# A helical minibinder against a bacterial 4Fe-4S dicluster protein

The starting design is an 84-residue minibinder that rests three helices and a trailing loop against its target, a bacterial 4Fe-4S dicluster domain-containing protein. Every structure and binding change here is a computer's prediction, not a laboratory observation.

Target: MPQHIGVDHSLCTGCRECEVVCSLRHFGECNPDRSAIRVLRKESEGLAVPLPLVCQHCDQPACLEACPVEALSRSPETGRLTVDGSVCTGCGSCAEACPAGCLFMDGKDDIILCCDLCRGETWCVTLCHSGCLTLSDGLAETGEVRVQRLADIREAEFQRAVSAASGGK

Starting binder: PSPDEAMRMLAEALRPGSFRERFRRMMERLAAVEEKMESGEMSEEDAREERRRINEKHREDMRERRRIMRTFIRENMPEVRRHQ

The predicted pose of the binder on its target:
């Protein structure tokens, strides 16, 4: 799976425009709760800095094995993870199985959202003013390595926020 | 207009390079403050105040960008619902 959305969280400003354009592209709505990319933040997840999470399209996705109704599969043409919304029940087992939680429940329908790269248009990358999001052909790393890195960052930034709240110790 | 055409128009209206350049400049200014503090040219208190001013300008830039985006969507994509 050669293409994915690369994340350099050190550049993220927390503007959440990526969530708006993702929901606009896929649902015709400016609604962050309908986005396949989500920016985790201090006010909602207790992180010290914002962290955008988006599916990294693992070679052996734990989320696929976790789905009790087999709504997730890999596209034979692209190798990317896909969700069959007519089968999906929105239970969230796939998000729990993902090390970083890069799958998200839709705010209106009982389905899980997974990034499909907008068939190459990647609006979230185009409008990212800081350069945090990029379209990458990462040949050196699997999606599993990338998602684990995001999971590690999420935990580290949570712990940093906890330390700051308790007086920096 | 199709969703893809609307997005291209929005990208042009926001001029990503202009806001990207403002962000780059902000990062350079913050680095300069750190260098001056490490060299002793700037006190910790003065550095804290300068960082505050730089960050405030950035927040203003982001508010401007959000206003441009909202205005564009309202004027050019009237059927889009907004969930604020």
């Amino acid at each position: 799976m050669p293409q994915h959305i690369g994340v350099d969280h050190s550049l993220c400003t927390g503007c959440r425009e990526c969530e708006v354009v993702c929901s606009l592209r896929h649902f015709g709505e400016c609604n962050p709760d309908r986005s396949a990319i989500r920016v985790l933040r201090k006010e909602s997840e207790g992180l010290a800095v914002p962290l955008p999470l988006v599916c990294q399209h693992c070679d052996q996705p734990a989320c696929l094995e976790a789905c009790p109704v087999e709504a997730l599969s890999r596209s034979p043409e692209t190798g990317r993870l896909t969700v069959d919304g007519s089968v999906c029940t929105g239970c969230g087992s796939c998000a729990e199985a993902c090390p970083a939680g890069c799958l998200f429940m839709d705010g209106k329908d009982d389905i899980i959202l997974c990034c499909d790269l907008c068939r190459g248009e990647t609006w979230c990358v185009t409008l990212c003013h800081s350069g945090c999001l990029t379209l990458s052909d990462g040949l050196a790393e699997t999606g599993e390595v990338r998602v684990q890195r995001l999971a590690d960052i999420r935990e580290a930034e949570f712990q940093r926020a906890v330390s700051a709240a308790s007086g920096g110790k | 207009p199709s969703p893809d055409e609307a997005m291209r128009m929005l990208a042009e209206a926001l001029r990503p390079g202009s806001f990207r350049e403002r962000f780059r400049r902000m990062m350079e200014r913050l680095a300069a403050v750190e260098e001056k503090m490490e060299s002793g040219e700037m006190s910790e208190e003065d550095a804290r105040e300068e960082r505050r001013r730089i960050n405030e300008k950035h927040r203003e830039d982001m508010r401007e960008r959000r206003r441009i985006m909202r205005t564009f969507i309202r004027e050019n994509m009237p059927e889009v619902r907004r969930h604020q």

Helix 1 covers the target's Val21, Trp123 and Leu127. Helices 2 and 3 meet around target Thr13 and His129, with helix 3 continuing past target Glu17. The loop lies beside target Leu24, Gly28 and Glu29.

## Helix 2 and the loop

What verdict would you give glutamate in place of Arg20, together with leucine in place of Phe23? Both original residues touch target His129, and Phe23 also meets target Leu11, Thr13 and Ser130.

Strongly unfavourable; predicted binding falls sharply. The variant cannot be placed reliably, so its contacts offer no explanation.

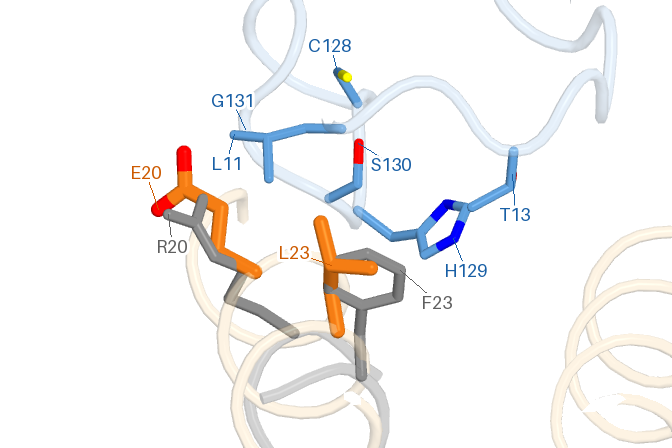
Glutamate and leucine replace Arg20 and Phe23, overlaid on the earlier pose, with old side chains gray, new ones orange and target residues, including Thr13 and His129, blue. Only one of the repeated predictions is pictured each time, with dashes for its possible hydrogen bonds; the text counts only contacts that most of the models share.

Is leucine in place of Phe23 a help, a hindrance or neither when paired with tyrosine in place of His83? That loop histidine only grazes target residues 29–32 and Lys108.

A hindrance, by prediction. Tyr83 settles against target Cys30, Asn31 and Pro32, but Leu23 keeps only target Thr13 and Ser130. Losing the broad ring may outweigh the loop's gains.

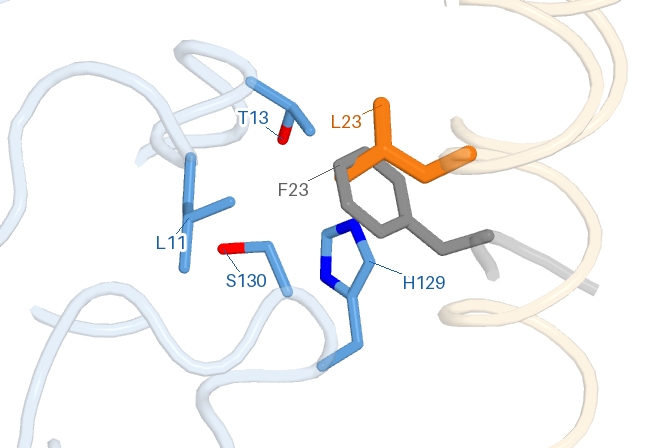
Leucine replaces Phe23 near target Leu11, Thr13, His129 and Ser130.

Would you class arginine in place of Glu34, plus phenylalanine in place of Arg82, as affinity-enhancing, affinity-reducing or neutral? Glu34, in helix 2, has no lasting target contact, while the loop's Arg82 brushes target Cys30.

Affinity-enhancing in the model, and this pair is carried forward in the template, the best design so far. Arg34 still finds no partner, whereas Phe82 lies against target Cys30. That nonpolar contact is a plausible cause, though neither mutation is tested alone.

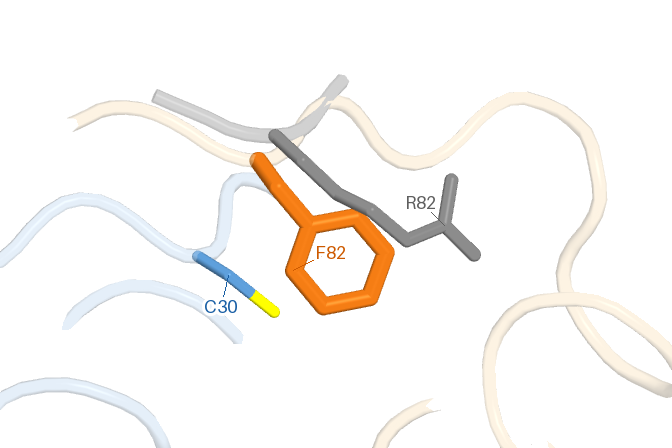
Phenylalanine replaces Arg82 beside target Cys30.

## Around target Leu127 and His129

How would you judge tyrosine in place of Leu10, a helix 1 residue resting on target Leu127?

Very unfavourable; modelled binding drops steeply. Tyr10 keeps that contact, but amid other rearrangements Phe23 loses target His129 and Met77 loses target Leu24. The larger, more polar ring may disturb how the helices sit.

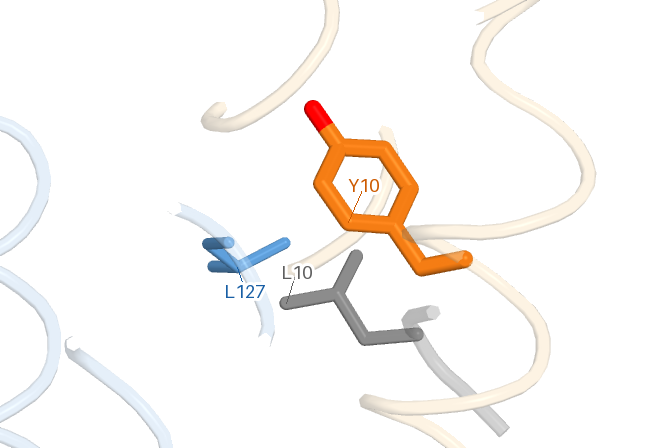
Tyrosine replaces Leu10 beside target Leu127.

Do lysine in place of Arg65 and arginine in place of Met69 help or hinder? Both helix 3 residues lean on target Glu17, and Arg65 hydrogen-bonds to the backbone of target Leu127.

They are predicted to hinder greatly. Yet Lys65 keeps those contacts and adds a hydrogen bond to target His129, while Arg69 touches target Val20 and forms a salt bridge with target Glu17. The contacts do not explain the loss.

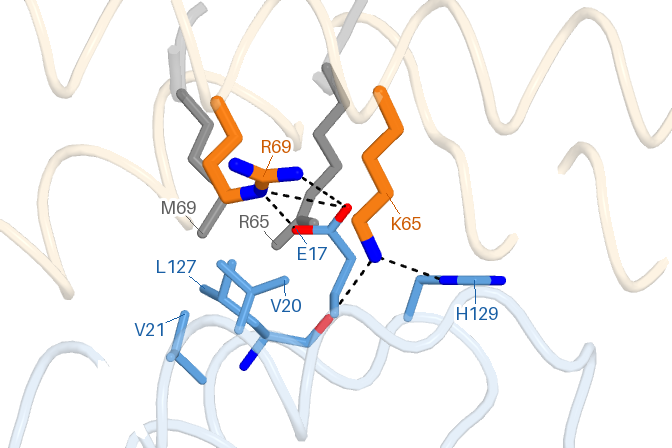
Lysine and arginine replace Arg65 and Met69 near target Glu17, Val20, Leu127 and His129.

How would you classify arginine in place of Ala11 with phenylalanine in place of His83? Ala11, in helix 1, skims target Thr126 and Leu127. The template's His83 touches target Glu29 and Asn31 and shares a backbone hydrogen bond with target Cys30.

Affinity-reducing, as computed. Phe83 adds target Lys108 and Arg11 gains nothing, while the binder shifts and Phe23 loses target Leu11 and His129. Bulk at position 11 could be responsible, but the two effects cannot be separated.

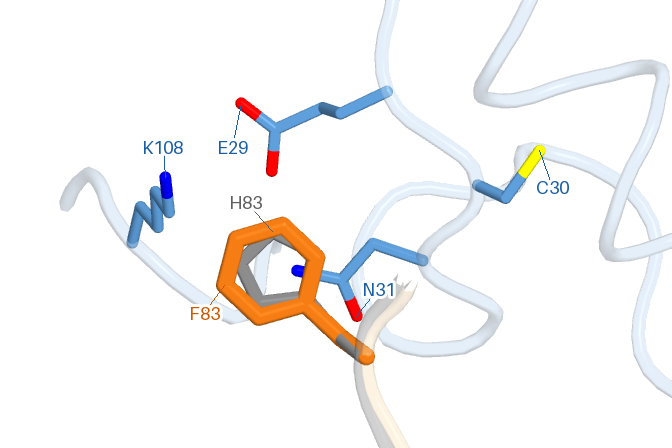
Phenylalanine replaces His83 near target Glu29, Cys30, Asn31 and Lys108.

What is your verdict on methionine in place of Phe23, the helix 2 ring spanning target Leu11, Thr13, His129 and Ser130?

Decidedly unfavourable; expected binding is far weaker. Met23 retains only target His129, suggesting that a flexible chain cannot cover this patch as a flat ring does.

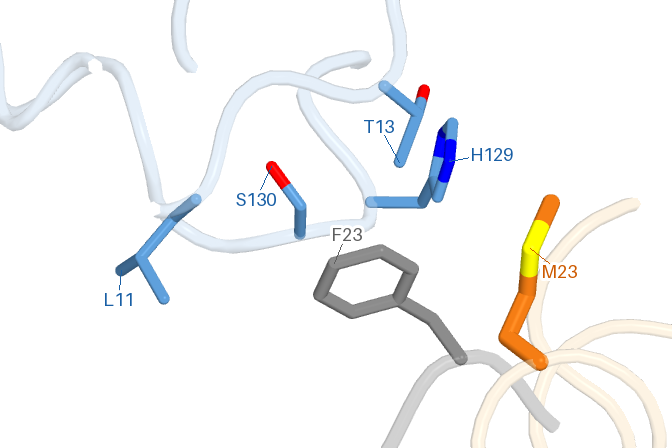
Methionine replaces Phe23 near target Leu11, Thr13, His129 and Ser130.

## Charged positions in and around the interface

Is glutamate in place of Arg15 a help, a hindrance or neither? This helix 1 arginine makes no consistent contact with the target.

A predicted help, and it joins the template. Glu15 also stays clear of the target, but Pro3 and Met7 now reach target Arg25. Any benefit from reversing the charge is presumably indirect.

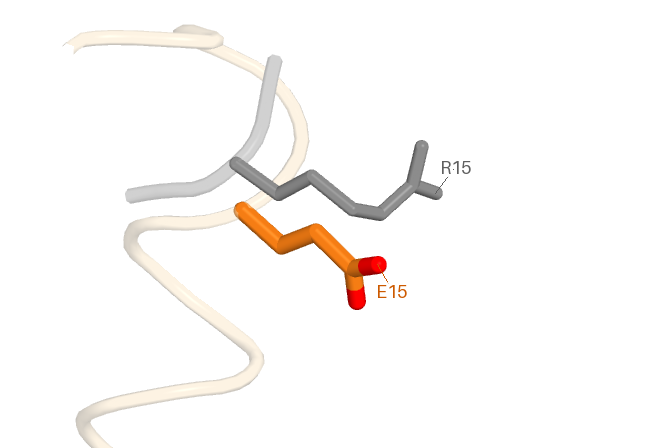
Glutamate replaces Arg15, with no target residue close enough to draw.

Where would you put lysine in place of Arg81: enhancing, reducing or neutral? In the template, this loop residue hydrogen-bonds to target Cys30, backbone to backbone.

Neutral for predicted affinity, so Arg81 stays. The bond survives, probably because it does not involve the side chain.

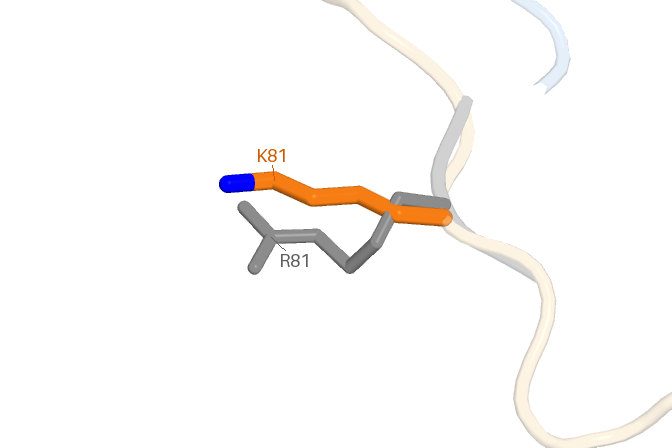
Lysine replaces Arg81, with no target residue near enough to show.

What do you make of lysine in place of Arg8 alongside glutamate in place of Arg20? Arg8, in helix 1, lies on target Trp123. Arg20 touches target His129 and hydrogen-bonds to the target backbone at Val125 and Cys128.

Unfavourable; computed binding goes down. The binder shifts, with Lys8 merely brushing target Thr126 and Glu20 grazing target His129 and Ser130. Glutamate cannot donate arginine's hydrogen bonds, which may account for part of the loss.

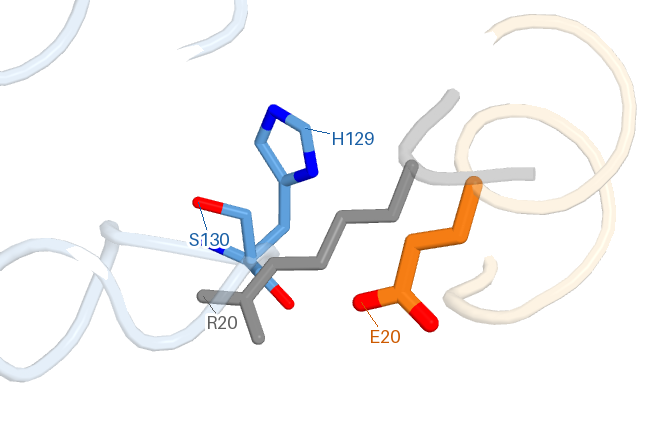
Glutamate replaces Arg20 near target His129 and Ser130, with the old binder overlaid on the new pose.

## Along helix 1

Would isoleucine in place of Ala11 help or hinder? The alanine sits just within reach of target Trp123, Thr126 and Leu127.

A major hindrance, the model says. Ile11 presses on target Thr126 and Leu127, but Pro3, Asp4 and Met7 each lose a contact. The branched side chain may prop the helix away.

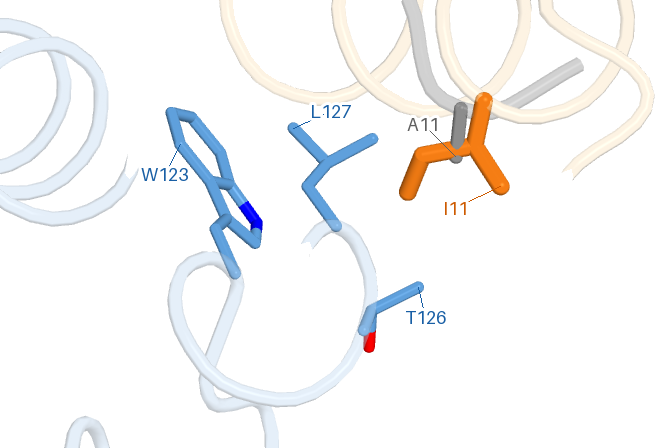
Isoleucine replaces Ala11 near target Trp123, Thr126 and Leu127.

And how would you class phenylalanine in place of Ala11, facing those same three target residues?

Strongly affinity-reducing, by prediction. Phe11 engages all three, yet Pro3 and Met7 lose target Arg25, and Asp4 loses its hydrogen bond to target Trp123. Again, added bulk seems to cost contacts farther along.

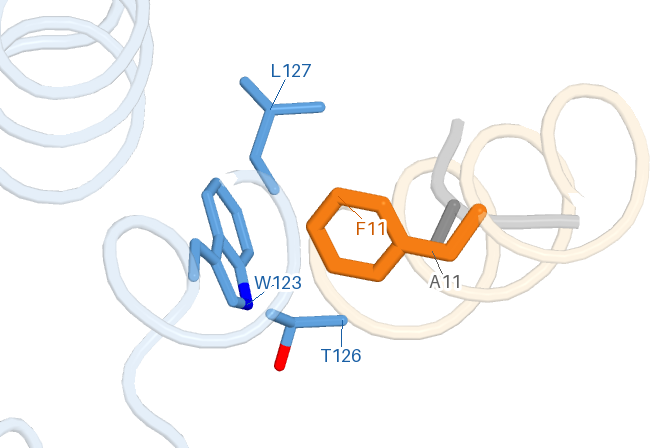
Phenylalanine replaces Ala11 near target Trp123, Thr126 and Leu127.

What verdict does methionine in place of Pro3 deserve? The proline, at the start of the helix, touches target Arg25.

Favourable; predicted binding goes up, and the template takes this mutation. Met3 meets target Leu24 as well as Arg25, and Asp4 also settles against that arginine. The longer nonpolar chain likely covers surface that proline cannot reach.

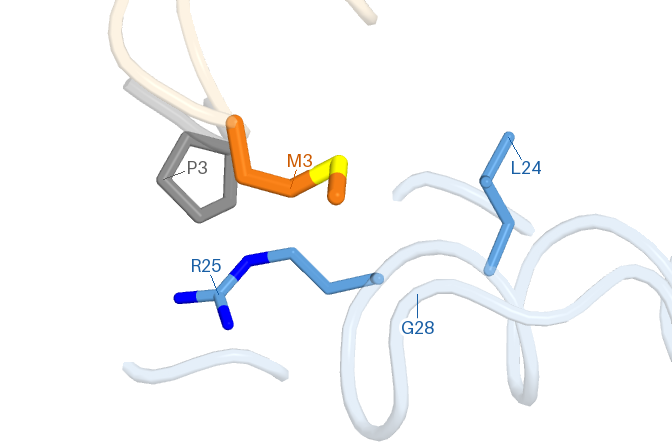
Methionine replaces Pro3 near target Leu24, Arg25 and Gly28.

Would you call phenylalanine in place of Leu14 a help, a hindrance or neither? The leucine only just reaches target Leu127.

A hindrance to modelled binding. Phe14 makes fuller contact there, but Asp4, Arg8 and Val80 each give up some packing, perhaps to accommodate the ring.

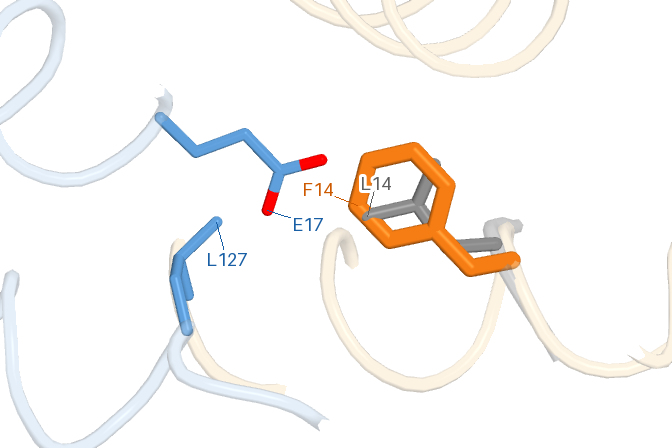
Phenylalanine replaces Leu14 near target Glu17 and Leu127, with the old binder overlaid on the new pose.

Which class fits phenylalanine in place of Arg8? The arginine now forms a salt bridge with target Glu121 while lying on target Trp123.

Sharply affinity-reducing in the calculation. Phe8 keeps the tryptophan contact but cannot form the bridge, and Asp4 loses its hydrogen bond. Those polar interactions appear to matter more than the packing gained elsewhere.

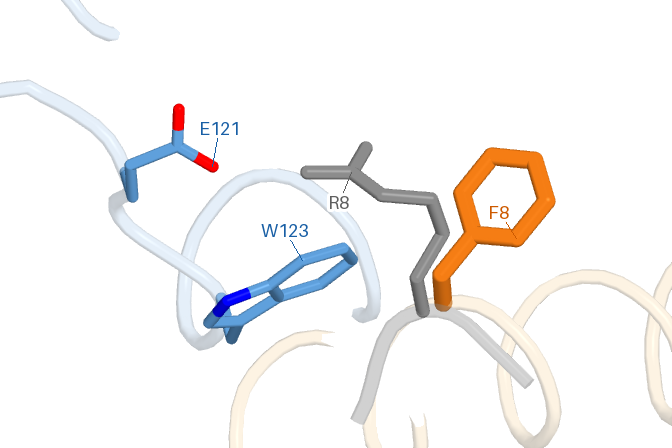
Phenylalanine replaces Arg8 near target Glu121 and Trp123.

## The whole interface

The best design carries Met3, Glu15, Arg34 and Phe82, and is predicted to bind far better than the start.

Final binder: PSMDEAMRMLAEALEPGSFRERFRRMMERLAAVREKMESGEMSEEDAREERRRINEKHREDMRERRRIMRTFIRENMPEVRFHQ

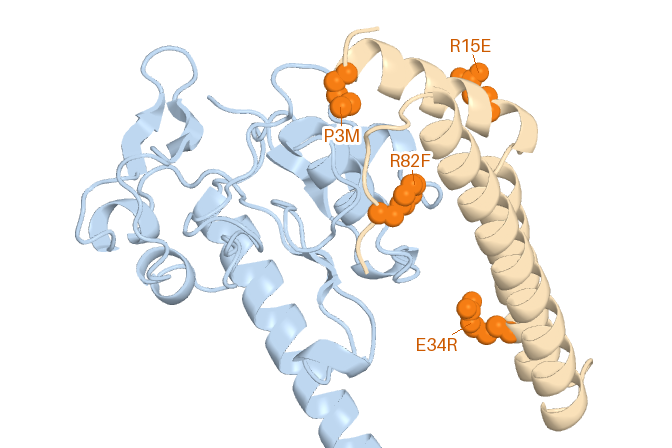
The final complex shows the target in pale blue and the binder in pale orange, with changed side chains as orange spheres.

So what does this target want? On helix 1, the predictions favour nonpolar Met3 and Met7 around target Leu24, acidic Asp4 opposite target Arg25, and basic Arg8 opposite target Glu121. They favour aromatic Phe23 across target Thr13, His129 and Ser130, with Arg20 and Arg65 donating hydrogen bonds to the target backbone and Met69 beside target Glu17. The loop holds target Cys30 through backbone bonds and Phe82, whose predicted benefit is seen only together with Arg34. Off the interface, glutamate is preferred to arginine at position 15.

The predictions argue against enlarging Ala11, putting rings at positions 8, 10 or 14, or removing the ring at 23. A new local contact is a poor trade when it unsettles the rest of the interface.